# Designing a nanobody against FlgC

Target, the flagellar basal-body rod protein FlgC from Acidithiobacillus: MRVCAMSIINALSVTGAAMSAQNARLGAVVSNLANANSVTSSTGTPYKAREVVFEAVPDGTASGGIPLESVRVAGVVQSQAPSPLLYEPGNPLANKAGYVRGSNVNPIESMVDMLSASRAYQDDVTAANVLKTIAIKTLSL

Starting nanobody, numbered sequentially along its chain: QVQLQESGGGLVQAGGSLRLSCAASGSISDDVIWTWYRQAPGKQREWVATMVLIGITFYASSVEGRFTLSRDNAKNTVYLQMNSLKPEDTAVYYCNLFVDGREYWGQGTQVTVSS

This is the structural model for those sequences.
């Protein structure tokens, strides 16, 4: 049953890569949430929302010769959405007109991204646990 | 329509503990995000902690290890257990719920930590 065990190990590798990619995505979303309310001077550089870019890469072959793909982080980019000017005249960073510059984090988009990444992560954890159970059962013959 | 009811705030000595509650009215789906924010006088509102779905949790670095989120799904309630409280934790704490593409906010509950 070495062939079955090697196929399970390949499936675990694809699942592990997906979990790592979604964990990177969650890290970016948490950073965005933690910095969503940050401000800087009106001429300063505010926090820019971070977005993880993924790429599909080959990771073995399924039964019947169909290529398996895993997911890898290609990079982290900053959102180019405009950063707002906020009226906070009591803020030490405010200009003479009373303005500071806020982050371009969109809270609704951040919540949507957080749900999506969390569901993908939980699905991958579930798949890994099923594959582990099958591997243990196969090895105990 | 969802309404949030916060409770558990109050005055406590430094090093003490409080547990905040946020209860949601009605039936809500499991596709939810619960978030606690806080705002001290003269400061910007600050993210504290988030629970996604049925139990994935994240904490701000300033509270990690001291604050714990938990959930009673049967009561549609999330709790924030706050231990080893510091005067810097003094703020109005707000509960936020994201469900069905919409945000809902509680009224806020005052937490005051005396030295």
């Amino acid at each position: 049953m070495r062939v079955c065990a090697m196929s399970i190990i390949n499936a675990l590798s694809v699942t592990g890569a997906a979990m790592s990619a979604q964990n990177a995505r969650l890290g970016a979303v948490v950073s965005n949430l933690a910095n969503a309310n940050s401000v800087t001077s009106s001429t300063g550089t505010p926090y820019k929302a971070r977005e993880v870019v993924f790429e599909a890469v080959p990771d073995g072959t399924a039964s019947g010769g169909i290529p398996l793909e895993s997911v890898r982080v290609a990079g982290v980019v900053q959102s180019q959405a405009p950063s707002p000017l906020l009226y906070e005249p009591g803020n030490p960073l405010a200009n003479k007109a009373g303005y500071v510059r806020g982050s371009n984090v969109n809270p609704i988009e951040s919540m949507v991204d957080m749900l999506s990444a969390s569901r993908a992560y939980q699905d991958d954890v579930t798949a890994a646990n099923v594959l582990k159970t099958i591997a243990i059962k196969t090895l105990s013959l | 329509q969802v309404q949030l009811q916060e409770s558990g705030g109050g005055l406590v000595q430094a090093g003490g503990s409080l547990r905040l509650s946020c209860a949601a009215s009605g039936s809500i789906s499991d596709d939810v995000i619960w978030t606690w924010y806080r705002q001290a006088p003269g400061k910007q509102r600050e993210w504290v902690a988030t629970m996604v779905l049925i139990g994935i949790t994240f904490y701000a670095s300033s509270v990690e290890g001291r604050f714990t989120l938990s959930r009673d799904n049967a009561k549609n309630t999330v709790y924030l257990q706050m231990n080893s409280l510091k005067p810097e934790d003094t703020a109005v704490y707000y509960c936020n719920l994201f469900v069905d593409g919409r945000e809902y906010w509680g009224q806020g509950t005052q937490v005051t930590v005396s030295s």

The site is largely helical. It combines hydrophobic target residues, including Leu26, Val30, Ile108, Met111, Met114 and Leu115, with a polar edge at Ser118, Arg119 and Gln122. All structures and binding outcomes here are computer predictions, judged by a model's score for the interface rather than by measurement.

Each design is made from, and compared with, the best so far, called the template. Substitutions are always in the binder.

## Design 1

Q: Binder Phe98 in CDR3 rests on target Ile108, Met111, Val112 and Leu115, and Asn96 grazes Met111. What do N96G and F98D do?

A: The design is far inferior by the score, with no reliable pose. A charged aspartate probably suits this oily patch poorly, though glycine may contribute.

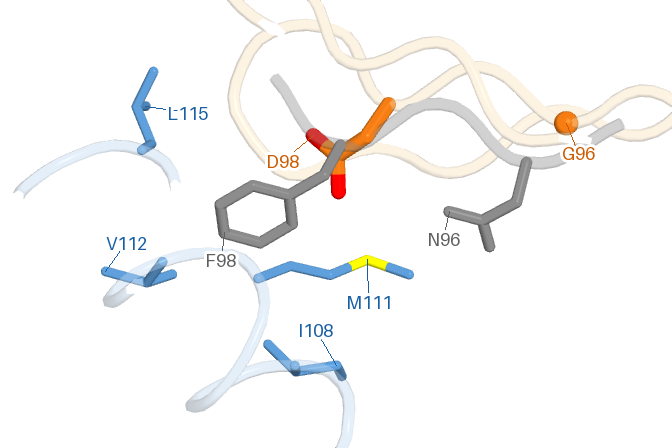
F98D and N96G near target Ile108, Met111, Val112 and Leu115, with old side chains gray, new ones orange and target residues blue. Each close-up shows one of several predicted models, with close polar atoms joined by dashes; the text follows the consensus of the predictions, so the two can differ.

## Design 2

Q: Binder Ile33 (CDR1) and Val52 (CDR2) share target Met114 and Leu115. Ile33 and, faintly, Thr35 also reach Met111, while Val52 reaches Ser118. How do I33V, T35G and V52I fare?

A: They score far below the template, and the pose becomes uncertain. Trimming two side chains while enlarging another may spoil the fit.

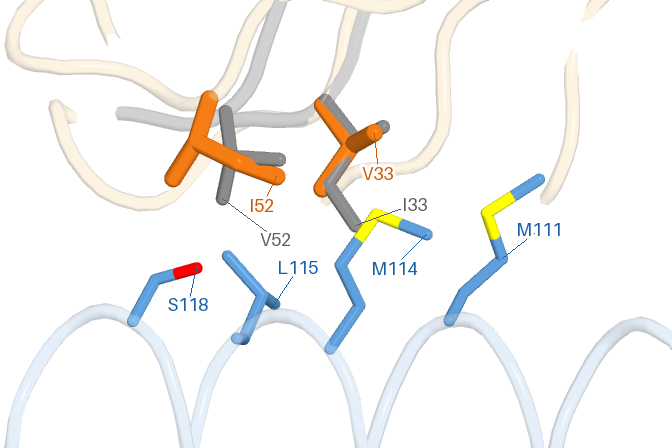
V52I and I33V, overlaid on the template's pose, with target Met111, Met114, Leu115 and Ser118.

## Design 3

Q: Binder Ile33 covers target Met111, Met114 and Leu115, and Ile56 in CDR2 meets Ser118 and Gln122. What follows from I33M and I56L?

A: This design is superior and becomes the template. Both positions keep their partners. Binder Phe58 takes over from Thr50 on target Met114, and binder Glu103 gains Met111. Removing branching near the backbone may ease packing, but neither substitution is tested alone.

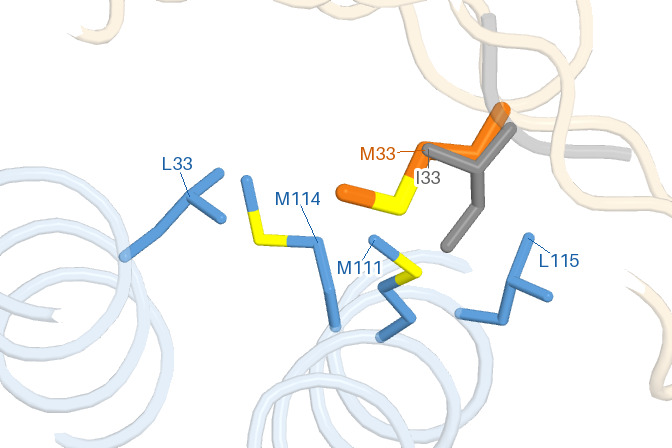
I33M with target Leu33, Met111, Met114 and Leu115.

## Design 4

Q: Binder Met33 lies against target Met111, Met114 and Leu115, while Gly101 in CDR3 has no stable partner. What about M33A with G101I?

A: The pair is far inferior, yielding no dependable pose. Alanine plausibly removes packing that nothing here replaces.

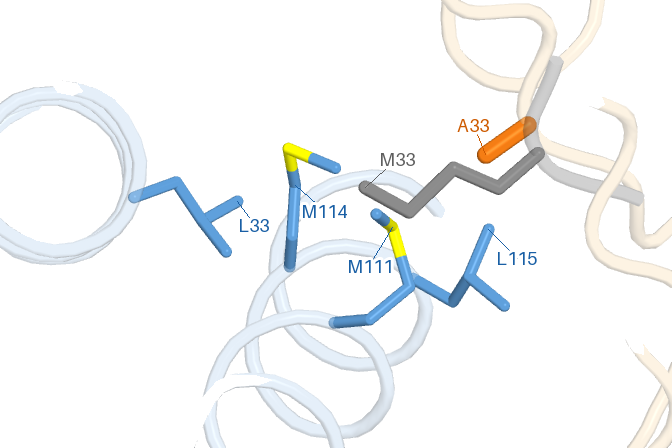
M33A with target Leu33, Met111, Met114 and Leu115.

## Design 5

Q: Binder Asp31 forms a salt bridge with target Arg119. Leu53 touches Leu115, Ser118, Arg119 and Gln122, and Asn96 brushes Met111. How do D31Y, L53K and N96V compare?

A: By the score they are far inferior, and placement is unclear. Losing the salt bridge while putting lysine beside arginine is a likely cost.

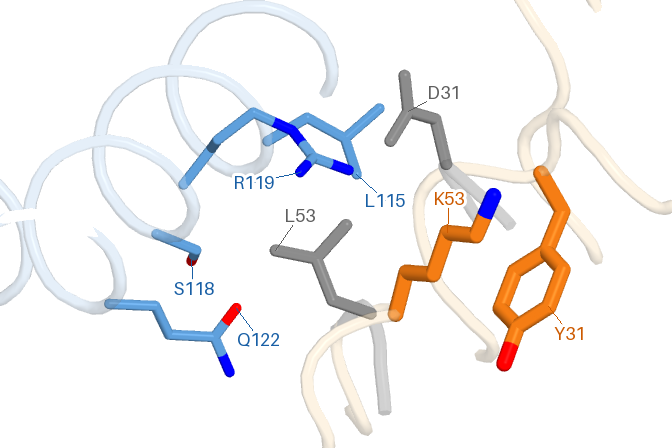
L53K and D31Y, overlaid on the template's pose, with target Leu115, Ser118, Arg119 and Gln122.

## Design 6

Q: Binder Val32 skims target Leu115, and Gly101 makes no lasting contact. What do V32I and G101I bring?

A: The result is inferior. Ile32 still only skims Leu115 and Ile101 finds no partner, so contacts do not explain the decline. The pose survives, which points to M33A as the larger problem in design 4.

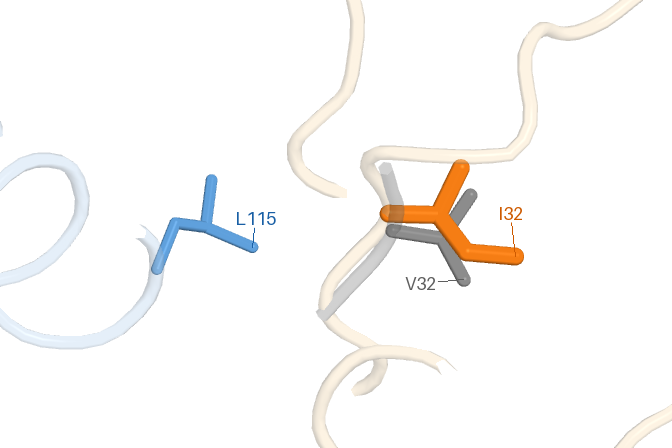
V32I beside target Leu115.

## Design 7

Q: Binder Met33 and Val52 share target Met114 and Leu115. Val52 also meets Ser118, while Met33 and Glu103 in CDR3 meet Met111. What happens with M33I, V52L and E103L?

A: The score ranks this design inferior. Leu103 adds target Pro107 and Ile108, and Ile33 keeps its partners, but Leu52 retains only Met114. Binder Ile54 gains a contact while Leu53, Leu56 and Phe58 each lose some, suggesting that the larger Leu52 displaces CDR2.

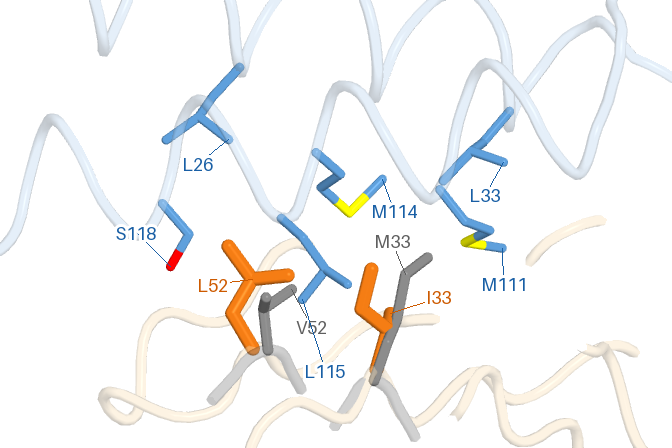
M33I and V52L with target Met111, Met114, Leu115 and Ser118.

## Design 8

Q: Binder Asp31 pairs with target Arg119, Asn96 grazes Met111, and Phe98 covers the patch around Val112. What is the effect of D31R, N96V and F98K?

A: The design is far inferior and has no trustworthy pose. Arginine facing arginine and lysine on a hydrophobic surface are both plausible penalties.

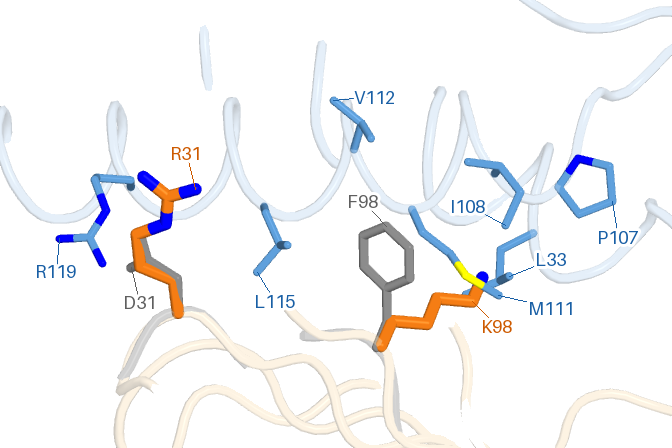
F98K and D31R, overlaid on the template's pose, with target Ile108, Met111, Val112, Leu115 and Arg119.

## Design 9

Q: Binder Met33 contacts target Met111, Met114 and Leu115, Gly101 has no regular partner, and Glu103 meets Met111. How do M33A, G101I and E103F perform?

A: They are superior by the score, and all three enter the template. Phe103 lies against target Pro107, Ile108 and Met111, while Ala33 and Ile101 touch the target only lightly. Binder Thr50 regains Met114 and Gln44 gains Asn37, though Val52 loses Ser118.

Only E103F separates this from design 4, so it accounts for the recovery. An aromatic ring probably suits this nonpolar patch better than a carboxylate.

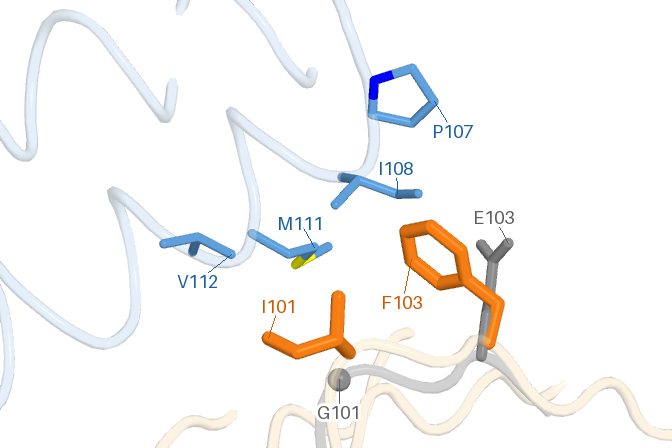
E103F and G101I with target Pro107, Ile108, Met111 and Val112.

## Design 10

Q: In CDR2, binder Thr50 touches target Met114, and Leu56 touches Ser118 and Gln122. What comes of T50V and L56Y?

A: An inferior design results. Val50 keeps Met114, but Tyr56 loses Ser118, perhaps because its ring fits less closely against the helix.

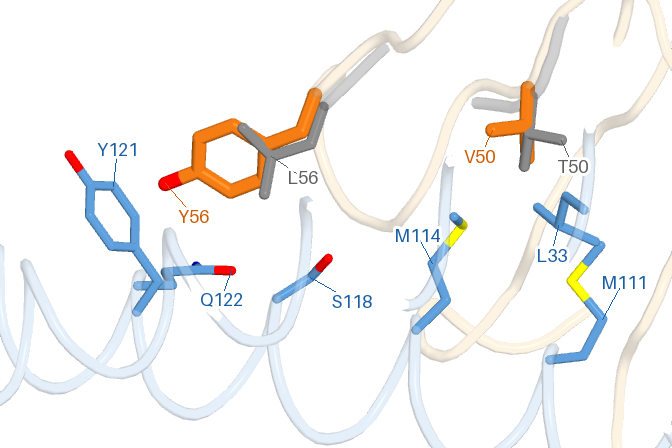
L56Y and T50V with target Met114, Ser118 and Gln122.

## Design 11

Q: Binder Val32, Leu53 and Phe98 all reach target Leu115, Val32 only faintly. Leu53 also meets Ser118 and Arg119, and Phe98 meets Met111 and Val112. What do V32S, L53V and F98W do?

A: They are far inferior, leaving the pose unresolved. Tryptophan may be too bulky and valine too short, but the effects cannot be separated.

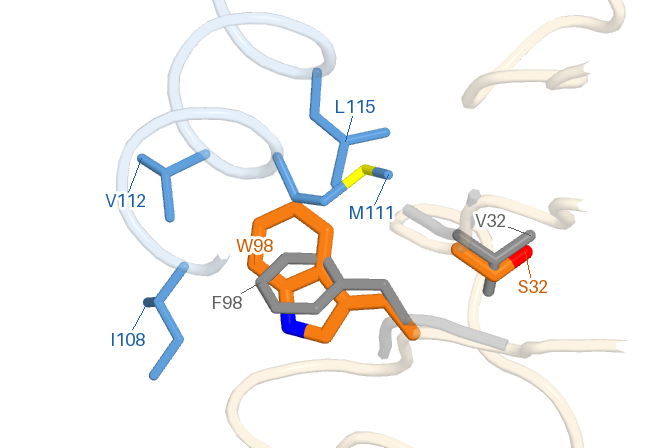
F98W and V32S, overlaid on the template's pose, with target Ile108, Met111, Val112 and Leu115.

## Design 12

Q: Binder Asp31 and Leu53 engage target Arg119, and Phe103 covers Pro107, Ile108 and Met111. How do D31E, L53T and F103L turn out?

A: The score puts them far below the template, without a credible pose. Smaller side chains at 53 and 103 may surrender too much hydrophobic contact.

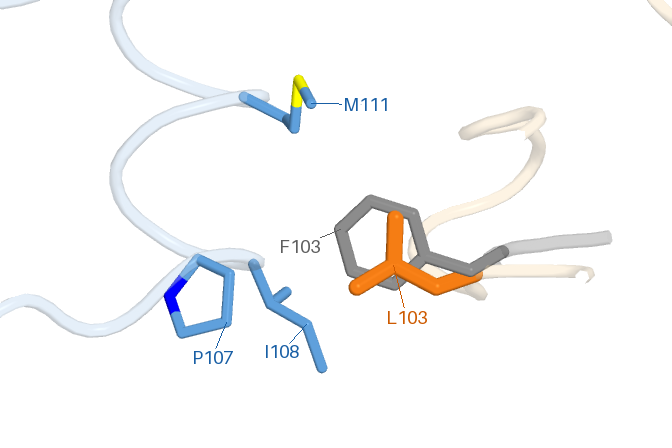
F103L with target Pro107, Ile108 and Met111.

## Design 13

Q: Binder Ile54 brushes target Gln122, Leu56 meets Ser118 and Gln122, and Phe98 sits on Met111, Val112 and Leu115. What about I54V, L56M and F98Y?

A: Though conservative, the set is far inferior, and no firm pose emerges. Tyrosine's hydroxyl may lack a partner there, but either CDR2 substitution could also matter.

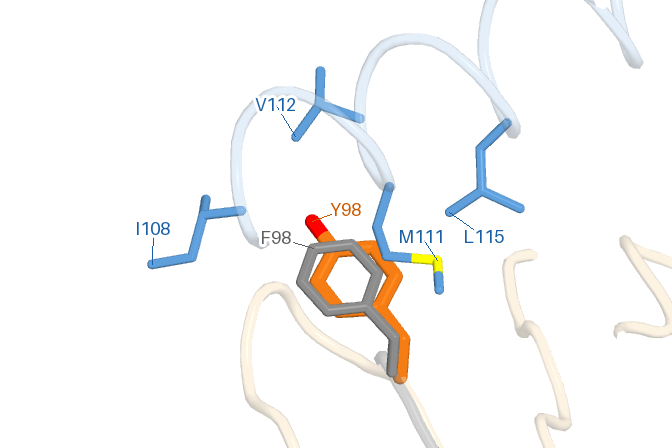
F98Y, overlaid on the template's pose, with target Ile108, Met111, Val112 and Leu115.

## Design 14

Q: Binder Leu53 spans target Leu115, Ser118 and Arg119, while Phe98 spans Met111, Val112 and Leu115. What follows from L53F and F98A?

A: This pair ranks as far inferior, with no settled placement. Alanine probably leaves a gap where the ring sat.

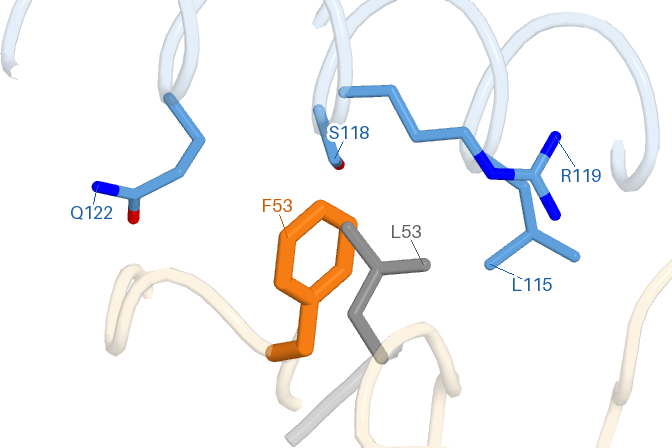
L53F with target Leu115, Ser118, Arg119 and Gln122.

## Design 15

Q: Binder Phe98 and Phe103 flank target Met111, and Ile54 lightly touches Gln122. How do I54L, F98V and F103V fare?

A: By the score the design is far inferior, and its pose is doubtful. Two valines likely cannot cover the surface that two rings do.

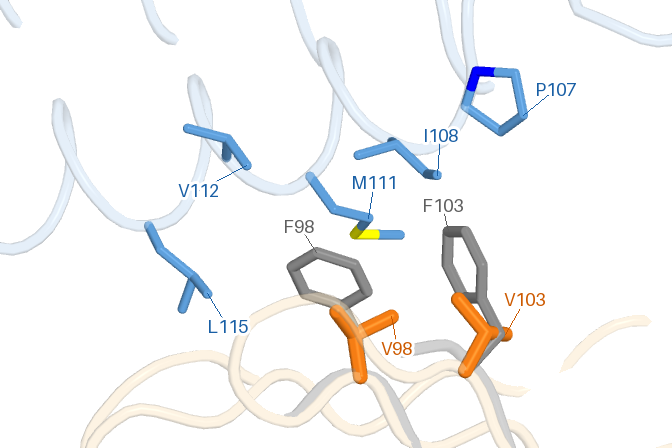
F98V and F103V, overlaid on the template's pose, with target Pro107, Ile108, Met111, Val112 and Leu115.

## Design 16

Q: Binder Asp31 pairs with target Arg119, Leu53 lies alongside, and Phe103 rests on Pro107, Ile108 and Met111. What do D31E, L53F and F103W produce?

A: The design is inferior, although all three positions keep their partners, salt bridge included. Binder Val52 and Ile54 gain contacts at the polar edge, but Val52 loses target Leu115, and binder Gln44 loses Asn37 and Val39. The extra bulk may shift the nanobody.

Since Glu31 and Phe53 allow a pose here, the other substitutions are likelier causes in designs 12 and 14.

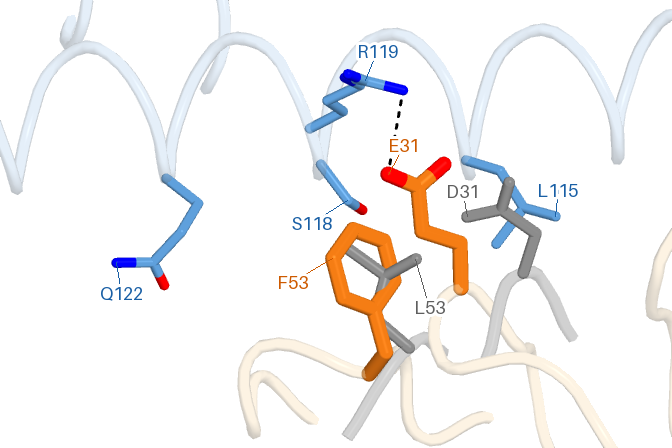
L53F and D31E with target Leu115, Ser118, Arg119 and Gln122.

## Design 17

Q: Binder Phe58 in CDR2 covers target Leu26, Val30 and Met114. Leu56 meets Ser118 and Gln122, and Val32 skims Leu115. What happens with V32T, L56M and F58V?

A: The outcome is far inferior, with no convincing pose. Valine probably cannot span Phe58's partners, although L56M, also present in design 13, remains a suspect.

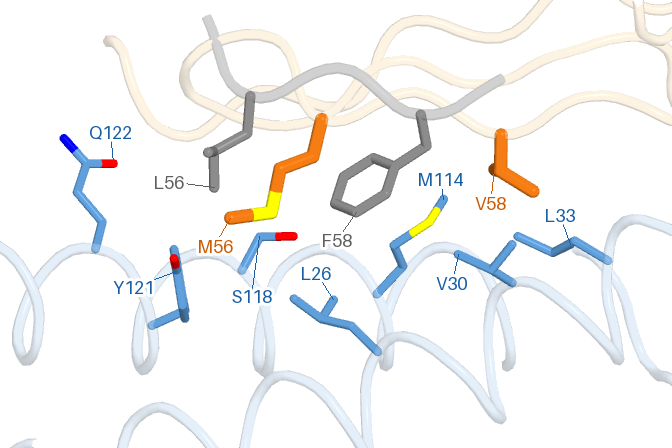
F58V and L56M with target Leu26, Val30, Met114, Ser118 and Gln122.

## What the target wants

Design 9 is the best overall, carrying I33A, I56L, G101I and E103F relative to the start. It is far superior to the start by the score, and its predicted interface is moderately confident.

Final sequence: QVQLQESGGGLVQAGGSLRLSCAASGSISDDVAWTWYRQAPGKQREWVATMVLIGLTFYASSVEGRFTLSRDNAKNTVYLQMNSLKPEDTAVYYCNLFVDIRFYWGQGTQVTVSS

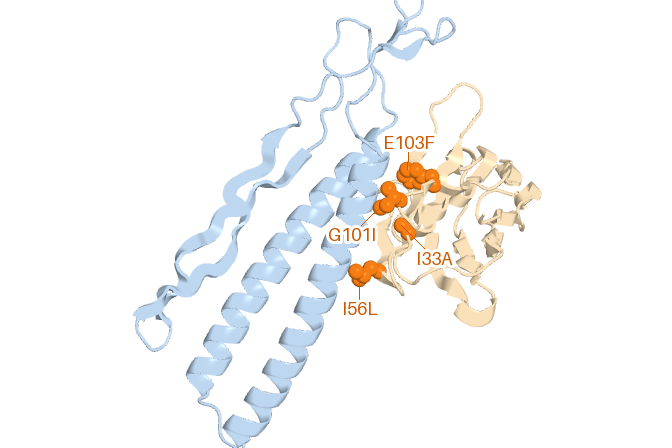
The final complex, with the target pale blue, the binder pale orange and side chains that differ from the start as orange spheres.

The predictions favor aromatic cover for the target's hydrophobic surface: binder Phe103 on Pro107, Ile108 and Met111, Phe98 on Met111, Val112 and Leu115, and Phe58 on Leu26, Val30 and Met114. The evidence is cleanest for Phe103. Every design replacing Phe98 loses its pose, though each has other substitutions too.

They also favor an acidic residue at binder position 31, facing target Arg119, and modest aliphatic side chains, Val52, Leu53 and Leu56, along the helix from target Met114 to Gln122. In the framework, binder Trp47 rests on target Val30, Leu33 and Ala34, while Gln44 and the Arg45 backbone hydrogen-bond to target Glu88 and Asn37, respectively. These framework positions are never varied.

The predictions argue against charge on the hydrophobic patch, positive residues near target Arg119, smaller replacements for the phenylalanines, and extra bulk in CDR2. Alanine at binder position 33 succeeds here only alongside Phe103.